# Optimising a Minibinder Against a Gamma Carbonic Anhydrase Family Protein

## The starting complex

The target was a gamma carbonic anhydrase family protein, and the binder was a 94-residue minibinder. Each substitution was tested against the best design so far, called the reference.

Target sequence: MIRSYQGKTPKIHPTAWGSEAAYVVGDVEIGEYSSVWPGTVIRGDTIKITLGNYVDIQDNCVLHADSDALYEDYVSLGHGVTSHAKHIKTNCLIGNGATLNDGVILGELSIVASGAVVLEK

Starting binder sequence: DKEVYVLVVLLKDKKGKTKVKVQEFESFDEELEKAIEENRKERKKYKRMVIQVIVAKSDKQLDFLYRILKKGNFVFGSESDDVDDVVVDVLELN

The predicted pose of the binder on its target:
């Protein structure tokens, strides 16, 4: 389900897939061949959230942030990830149930262990 | 394409050094379950142990996974280094 917020409507590339049971609201961009699975909430209400190409956001994730956020190409979030990350660089794999706190920056080709709580340093 | 079940054991030793063990299986069978148990028995040798069964559904997904594992950037989180339990999880690539 796609919703506008304060005059901003999500911009989703035609090749991307979003479940009817996902909730995508506000200033959100989703690139080519990316996918958003059931139960996921992506909320760009006061900030912009950009997903690149071939990004996989699996079931029941929550994406928000306190500042503009970028998920680069080929980022994969497992089930139940809560992310307030600022920047997840290309080819990261985030394990199921991980929590990425506000301001987190992940270097390319990182794997976050399932269940990890990752804090900004 | 045939699914590959990649057993990925993310380890942090007591000196804080990160290590990974990787083993491929054709299915989620008794051999995979036995490998999980064998690693769980070694839990006390390590400060942290996370066991992930990652399911790759194509050669491209398998290549993606091995590029990540070869880079070796394993993020265990910022919580206490003394985690009492092994995390065991299954993650499917899409």
């Amino acid at each position: 389900m796609i919703r506008s917020y304060q005059g901003k409507t999500p911009k989703i590339h035609p090749t991307a897939w979003g479940s009817e049971a996902a909730y995508v609201v506000g200033d959100v961009e989703i690139g080519e061949y990316s996918s958003v699975w059931p139960g996921t909430v992506i909320r760009g209400d006061t900030i912009k959230i950009t997903l690149g190409n071939y990004v996989d956001i699996q079931d029941n994730c929550v994406l928000h942030a306190d500042s503009d956020a970028l998920y680069e190409d080929y980022v994969s979030l497992g089930h139940g990830v809560t992310s307030h990350a600022k920047h997840i660089k290309t080819n990261c794999l985030i394990g199921n149930g991980a929590t990425l706190n506000d301001g987190v920056i992940l270097g390319e080709l990182s794997i976050v262990a399932s269940g990890a709580v990752v804090l900004e340093k | 394409d045939k699914e590959v079940y990649v057993l990925v054991v993310l380890l942090k030793d007591k000196k804080g050094k990160t290590k990974v063990k990787v083993q491929e299986f054709e299915s989620f069978d008794e051999e995979l379950e036995k490998a999980i148990e064998e690693n769980r028995k070694e839990r006390k040798k390590y400060k942290r142990m996370v066991i992930q069964v990652i399911v790759a559904k194509s050669d491209k997904q398998l290549d993606f996974l091995y590029r990540i594992l070869k880079k070796g950037n394993f993020v265990f989180g910022s919580e206490s280094d003394d985690v009492d339990d092994v995390v065991v999880d299954v993650l499917e690539l899409n």

No binding was measured: the structures were modelled, and each verdict on binding was computed from how a structure prediction model judged the interface.

The site combined a target strand, S110 to V112, with surrounding loops. Much of it was hydrophobic, including target residues L93, L109, I111, V112, A113, V117, V118 and L119. A more polar edge held target residues D56, Q58 and D59.

In the starting model, binder strand 4 paired with the target through backbone hydrogen bonds from N73 and V75. Binder residues L10 and V50 lay against target A113, while F64, I68 and K71 on helix 2 covered target residues N91, L109 and I111. On binder strand 5, D89 hydrogen-bonded to target N96 and S114.

## Trial 1: D to Y at position 81

Position 81 lay in a binder loop. The substitution of D to Y ranked better in silico and became the reference. The original aspartate had no steady target contact, whereas the tyrosine packed against target V117. A likely reason is that an aromatic ring suits a hydrophobic neighbour better than a charged side chain does.

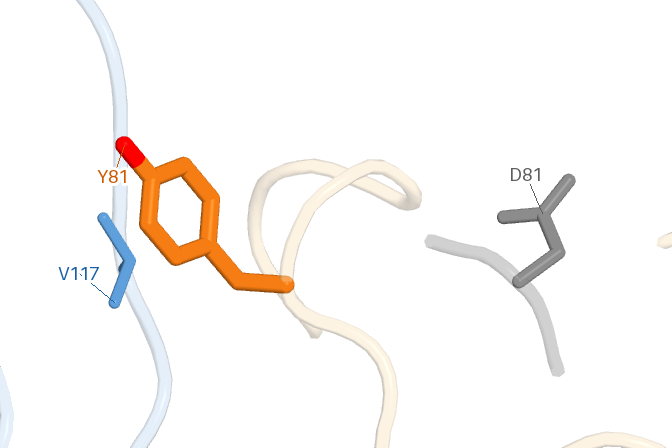
Close-up of D81Y near target residue V117, with the old side chain gray, the new one orange and the target blue; the old binder is laid onto the new pose. Throughout, dashed lines are the polar contacts of just the one model drawn; the text goes by what most predictions agree on, which may be fewer bonds.

## Trial 2: R to E at position 67, N to G at position 73, V to D at position 87

This combination was predicted to be strongly harmful, and the reference stayed as it was. On binder strand 4, N73 had hydrogen-bonded to the backbone of target E108 and packed on target S110. Glycine kept only backbone pairing, with target L109 and I111. E67 on helix 2 retained a slight contact with target L109, while D87 on strand 5 lost a slight one with target S114. Loss of the asparagine side chain may have contributed, but the three effects could not be separated.

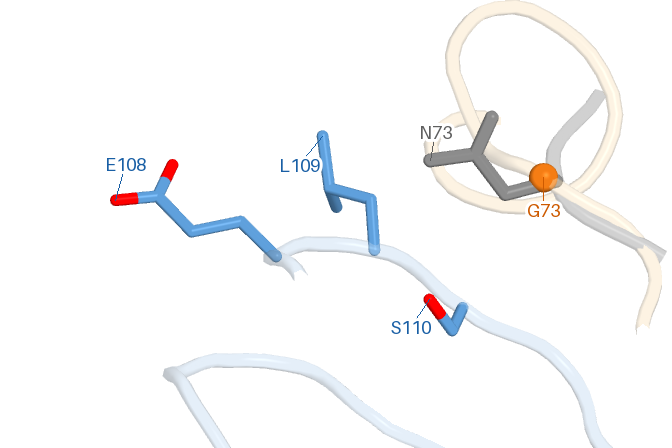
Close-up of N73G near target residues E108, L109 and S110.

## Trial 3: L to I at position 91

On binder strand 5, L to I left predicted binding about the same, so the leucine stayed. It had packed on target G95 and N96; isoleucine touched both only lightly, along with S114. Elsewhere, binder Q52 gained a hydrogen bond to the backbone of target S114. The two side chains are similar in size and equally hydrophobic, which plausibly explains the small effect.

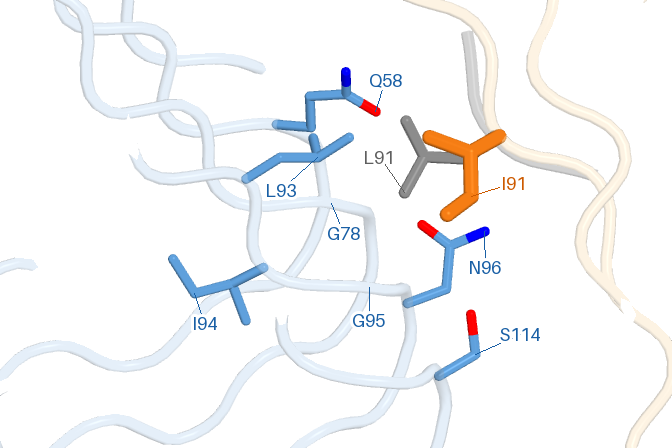
Close-up of L91I among target residues Q58, G78, L93, I94, G95, N96 and S114.

## Trial 4: S to E at position 78, N to R at position 94

Predicted binding was essentially unchanged by this pair, and neither substitution was carried forward. In its loop, E78 kept the backbone pairing with target V117 and the packing on target L119 that S78 had made. Near the binder's C-terminus, N94 had hydrogen-bonded to target D56; R94 instead formed a salt bridge with target D59 and packed on W37 and Q58. Binder Y81 lost its packing on target V117, which may have offset the new charge pairing.

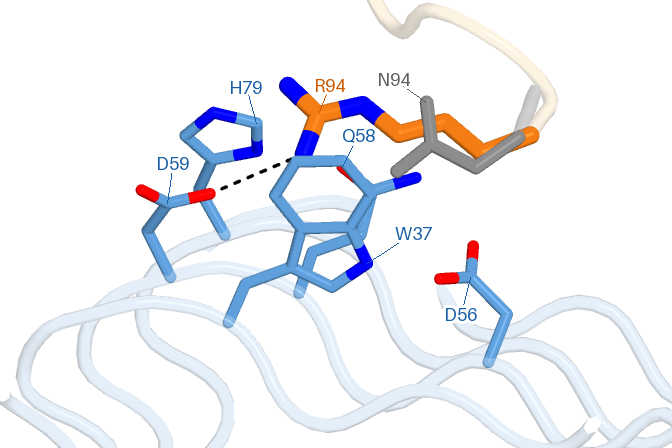
Close-up of N94R near target residues W37, D56, Q58, D59 and H79.

## Trial 5: I to H at position 68, Y to Q at position 81

The pair ranked far worse in silico, leaving the reference in place. On helix 2, H68 still packed on target N91, L109 and I111, and gained a hydrogen bond to the backbone of N91. In the loop, Q81 packed on target A116 and V117 and hydrogen-bonded to the backbone of G115 and V117. The added hydrogen bonds evidently did not compensate. Replacing two largely hydrophobic side chains with more polar ones may have been costly, though their shares are unknown.

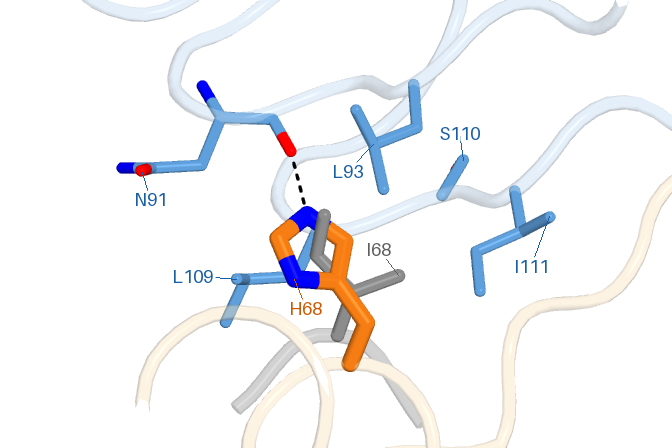
Close-up of I68H near target residues N91, L93, L109, S110 and I111.

## Trial 6: Q to M at position 52, R to D at position 67, N to R at position 94

Together these substitutions outperformed the reference in silico, and all three were carried forward. On binder strand 3, Q52 had hydrogen-bonded to target S114, while M52 packed on target I111. D67 on helix 2 made only a slight contact with target L109. R94 again paired with target D59 and packed on W37 and Q58. A hydrophobic side chain beside I111 and a positive one beside D59 are both chemically sensible, but the gain belonged to the set.

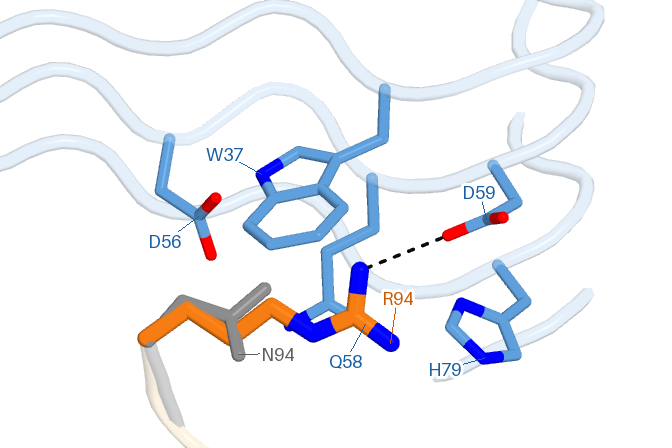
Close-up of N94R near target residues W37, D56, Q58, D59 and H79.

## Trial 7: L to E at position 10

On binder strand 1, L to E was expected to hurt binding severely, and the reference was retained. L10 had packed on target A113; with glutamate, the model no longer placed the interface with confidence. As the only change, this substitution accounted for the whole loss. A negative charge was probably a poor replacement for a hydrophobic side chain beside alanine.

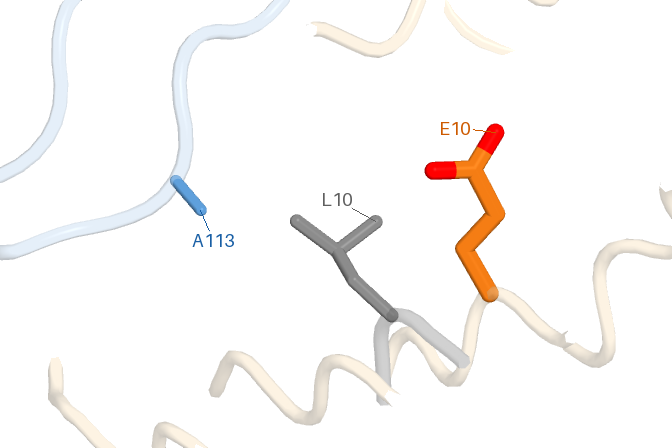
Close-up of L10E near target residue A113.

## Trial 8: G to H at position 77, V to W at position 90, E to F at position 92

This set ranked worse, and none of it was kept. In the loop, G77 had made slight contacts with target A116, V117 and V118; H77 packed on A116 and V117 and hydrogen-bonded to the backbone of G115 and V117. On strand 5, W90 and F92 preserved the backbone hydrogen bonds to target N96 and Q58. The contacts did not explain the decline.

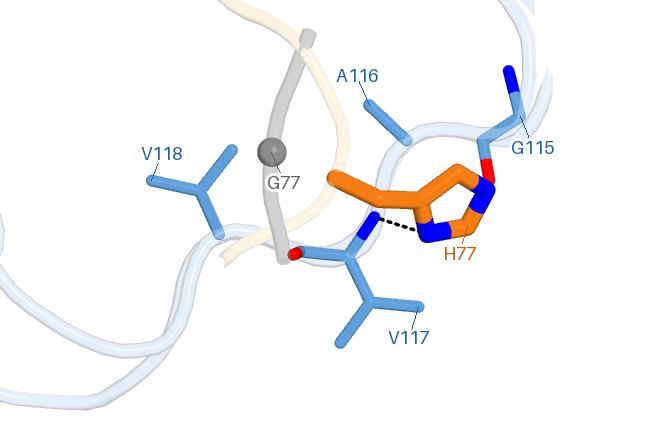
Close-up of G77H near target residues G115, A116, V117 and V118.

## Trial 9: I to E at position 54, R to L at position 94

The pair underperformed in silico by a large margin, so the reference remained. On strand 3, I54 had lightly touched target L93 and I111; E54 kept only the contact with L93. L94 packed on target W37 and D56 but could not maintain the salt bridge R94 had made with D59. Losing that charge pairing probably hurt, as might placing a charge near L93, but the two were not separated.

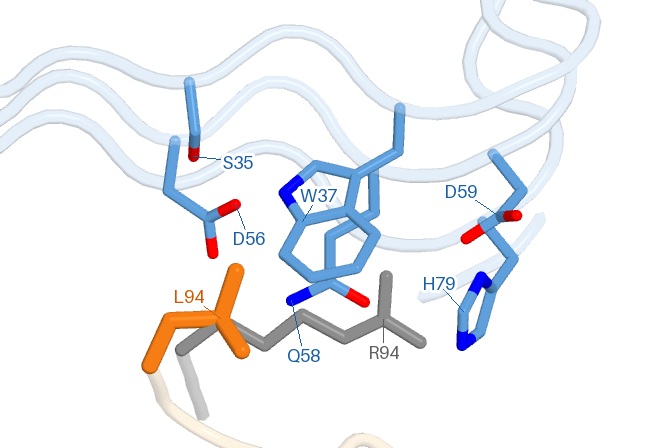
Close-up of R94L near target residues S35, W37, D56, Q58 and D59, with H79 also drawn.

## Trial 10: M to V at position 52, I to V at position 68, V to S at position 87

All three together were predicted to be severely harmful, and the reference stood. M52 had packed on target I111, I68 on target N91, L109 and I111, and V87 lightly on S114. The model gave no reliable placement for the altered binder, so the new contacts could not be read. Each replacement was smaller than the original, which may have left the interface underfilled.

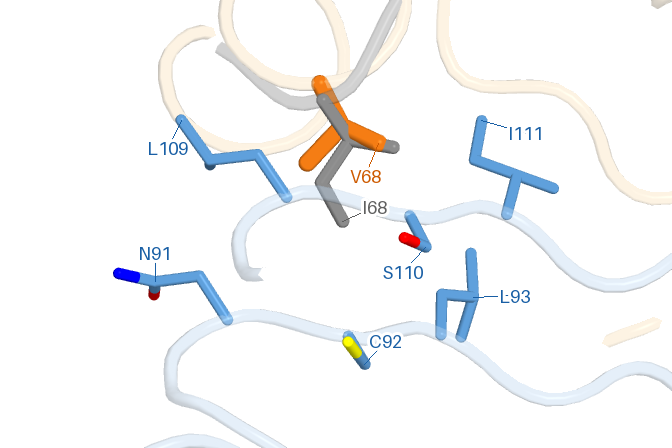
Close-up of I68V near target residues N91, C92, L93, L109, S110 and I111.

## Trial 11: L to I at position 91

Tested on the newer reference, L to I at position 91 again appeared roughly neutral in silico, and leucine was retained. L91 had packed on target L93, G95 and N96; I91 kept the last two but lost L93. The similar hydrophobic character of the side chains remained a plausible reason for the tolerance.

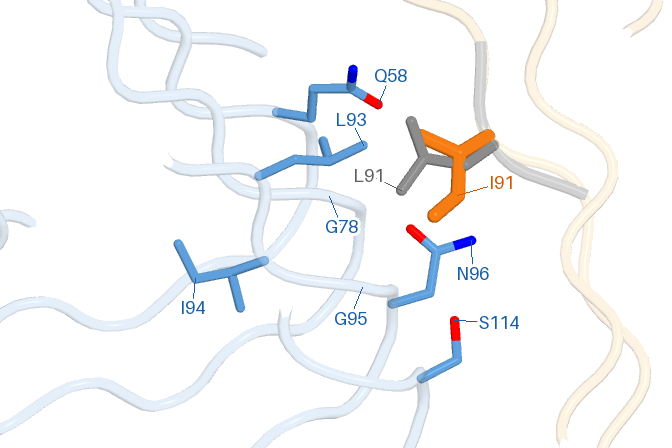
Close-up of L91I in the newer reference, with target residues Q58, G78, L93, I94, G95, N96 and S114.

## Trial 12: F to I at position 74, S to E at position 78

This pair was predicted to be helpful, and both substitutions entered the reference. On strand 4, I74 packed on target I111 just as F74 had. E78 preserved the loop's backbone pairing with target V117 and its packing on L119. With the listed contacts unchanged, the interface offered no clear reason for the improvement.

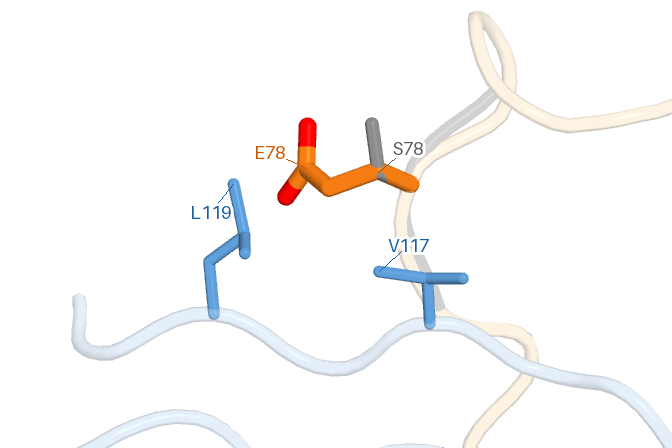
Close-up of S78E near target residues V117 and L119.

## Trial 13: I to Y at position 68, N to M at position 73

Predicted binding was greatly reduced, and the reference was unchanged. On helix 2, Y68 kept the contacts of I68 with target N91, L109 and I111 and added L93. M73 retained strand 4's backbone pairing with target L109 and I111. Binder F64, however, lost its packing on target L93. The bulkier tyrosine may have disturbed its surroundings, but M73 could also have contributed.

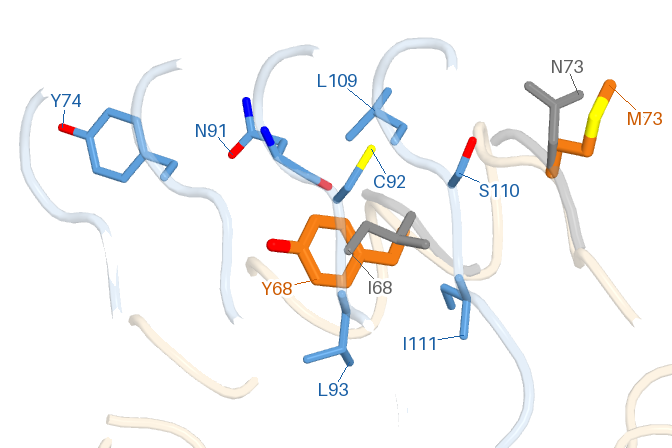
Close-up of I68Y and N73M near target residues Y74, N91, C92, L93, L109, S110 and I111.

## Trial 14: L to F at position 10, V to L at position 75, E to R at position 92

The combination ranked far worse in silico and was not adopted. On strand 1, F10 kept target A113 and added I111. On strand 4, L75 held its backbone pairing with target I111 and A113 but lost packing on V118. R92 on strand 5 kept its backbone hydrogen bond to target Q58. Binder residues F64, Y81 and V87 also lost packing. Larger side chains at positions 10 and 75 may have fitted poorly, though no single cause was isolated.

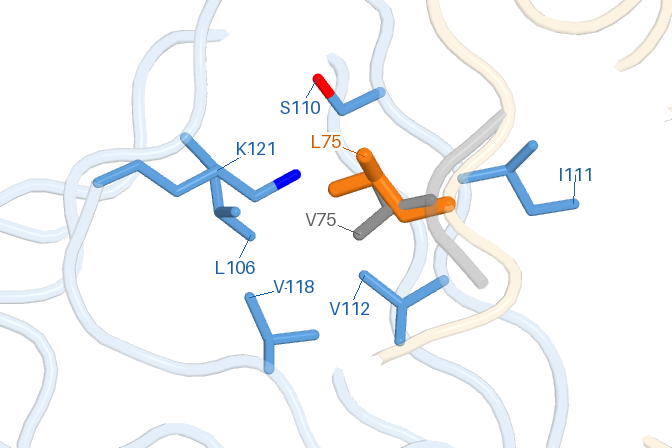
Close-up of V75L near target residues L106, S110, I111, V112, V118 and K121.

## Trial 15: L to M at position 65, Y to F at position 81

This pair was expected to hurt binding, and the reference was kept. On helix 2, M65 lost the slight contact L65 had made with target L93. F81 packed on target V117, as Y81 had. The small contact loss did not fully explain the result.

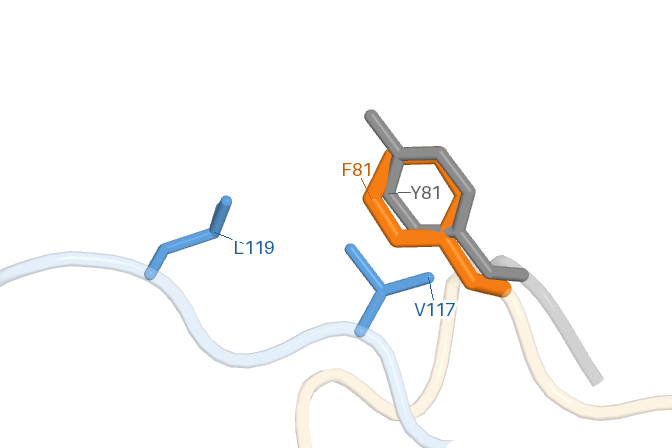
Close-up of Y81F near target residues V117 and L119.

## Trial 16: V to T at position 75, V to A at position 87

The two substitutions ranked worse together, and neither was retained. T75 preserved strand 4's backbone pairing with target I111 and A113 and its packing on V112 and V118. On strand 5, A87 lost the packing V87 had made on target S114. Alanine's smaller side chain offers a plausible reason, but the more polar threonine may also have mattered.

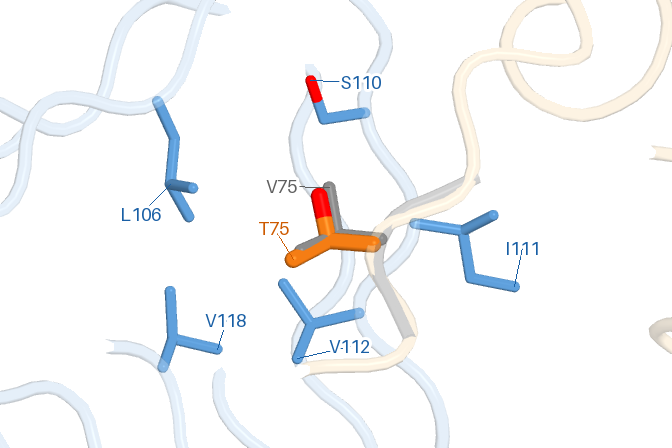
Close-up of V75T near target residues L106, S110, I111, V112 and V118.

## The final design

The best design was the reference established in trial 12. It carried D81Y, Q52M, R67D, N94R, F74I and S78E, and ranked far better in silico than the starting binder.

Final binder sequence: DKEVYVLVVLLKDKKGKTKVKVQEFESFDEELEKAIEENRKERKKYKRMVIMVIVAKSDKQLDFLYDILKKGNIVFGEESYDVDDVVVDVLELR

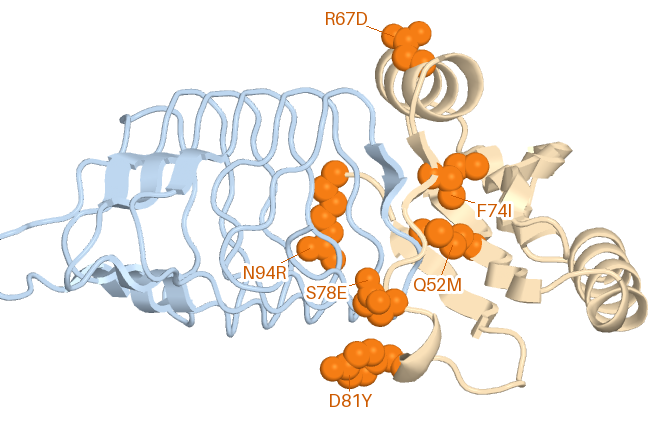
The whole final complex, with the target pale blue, the binder pale orange and the side chains that differ from the start shown as orange spheres.

## What this target wants from a binder

The predictions favored a hydrophobic core paired with a positively charged edge. The firmest lesson concerned position 10, where leucine faced target A113 and glutamate alone caused a large predicted loss. At position 68, isoleucine was favored against target L109 and I111: histidine, tyrosine and valine all appeared in sets that ranked far worse. Valines at positions 75 and 87 were also favored, although every alternative there was tested in company.

At position 81, tyrosine beside target V117 was predicted to improve on aspartate by itself; glutamine and phenylalanine appeared only in losing pairs. Arginine at position 94 suited target D59, with leucine a doubtful replacement. Methionine at position 52 and aspartate at position 67 belonged to a favorable set, without proof of their separate value.

Some positions were forgiving. Leucine and isoleucine were nearly interchangeable at position 91, and glutamate at position 78 appeared in both a neutral and a favorable pair. Asparagine at position 73 was best left alone, since both sets that changed it ranked far worse. Overall, the predictions advised against placing charge in the hydrophobic core, and against assuming that added contacts or hydrogen bonds would improve binding.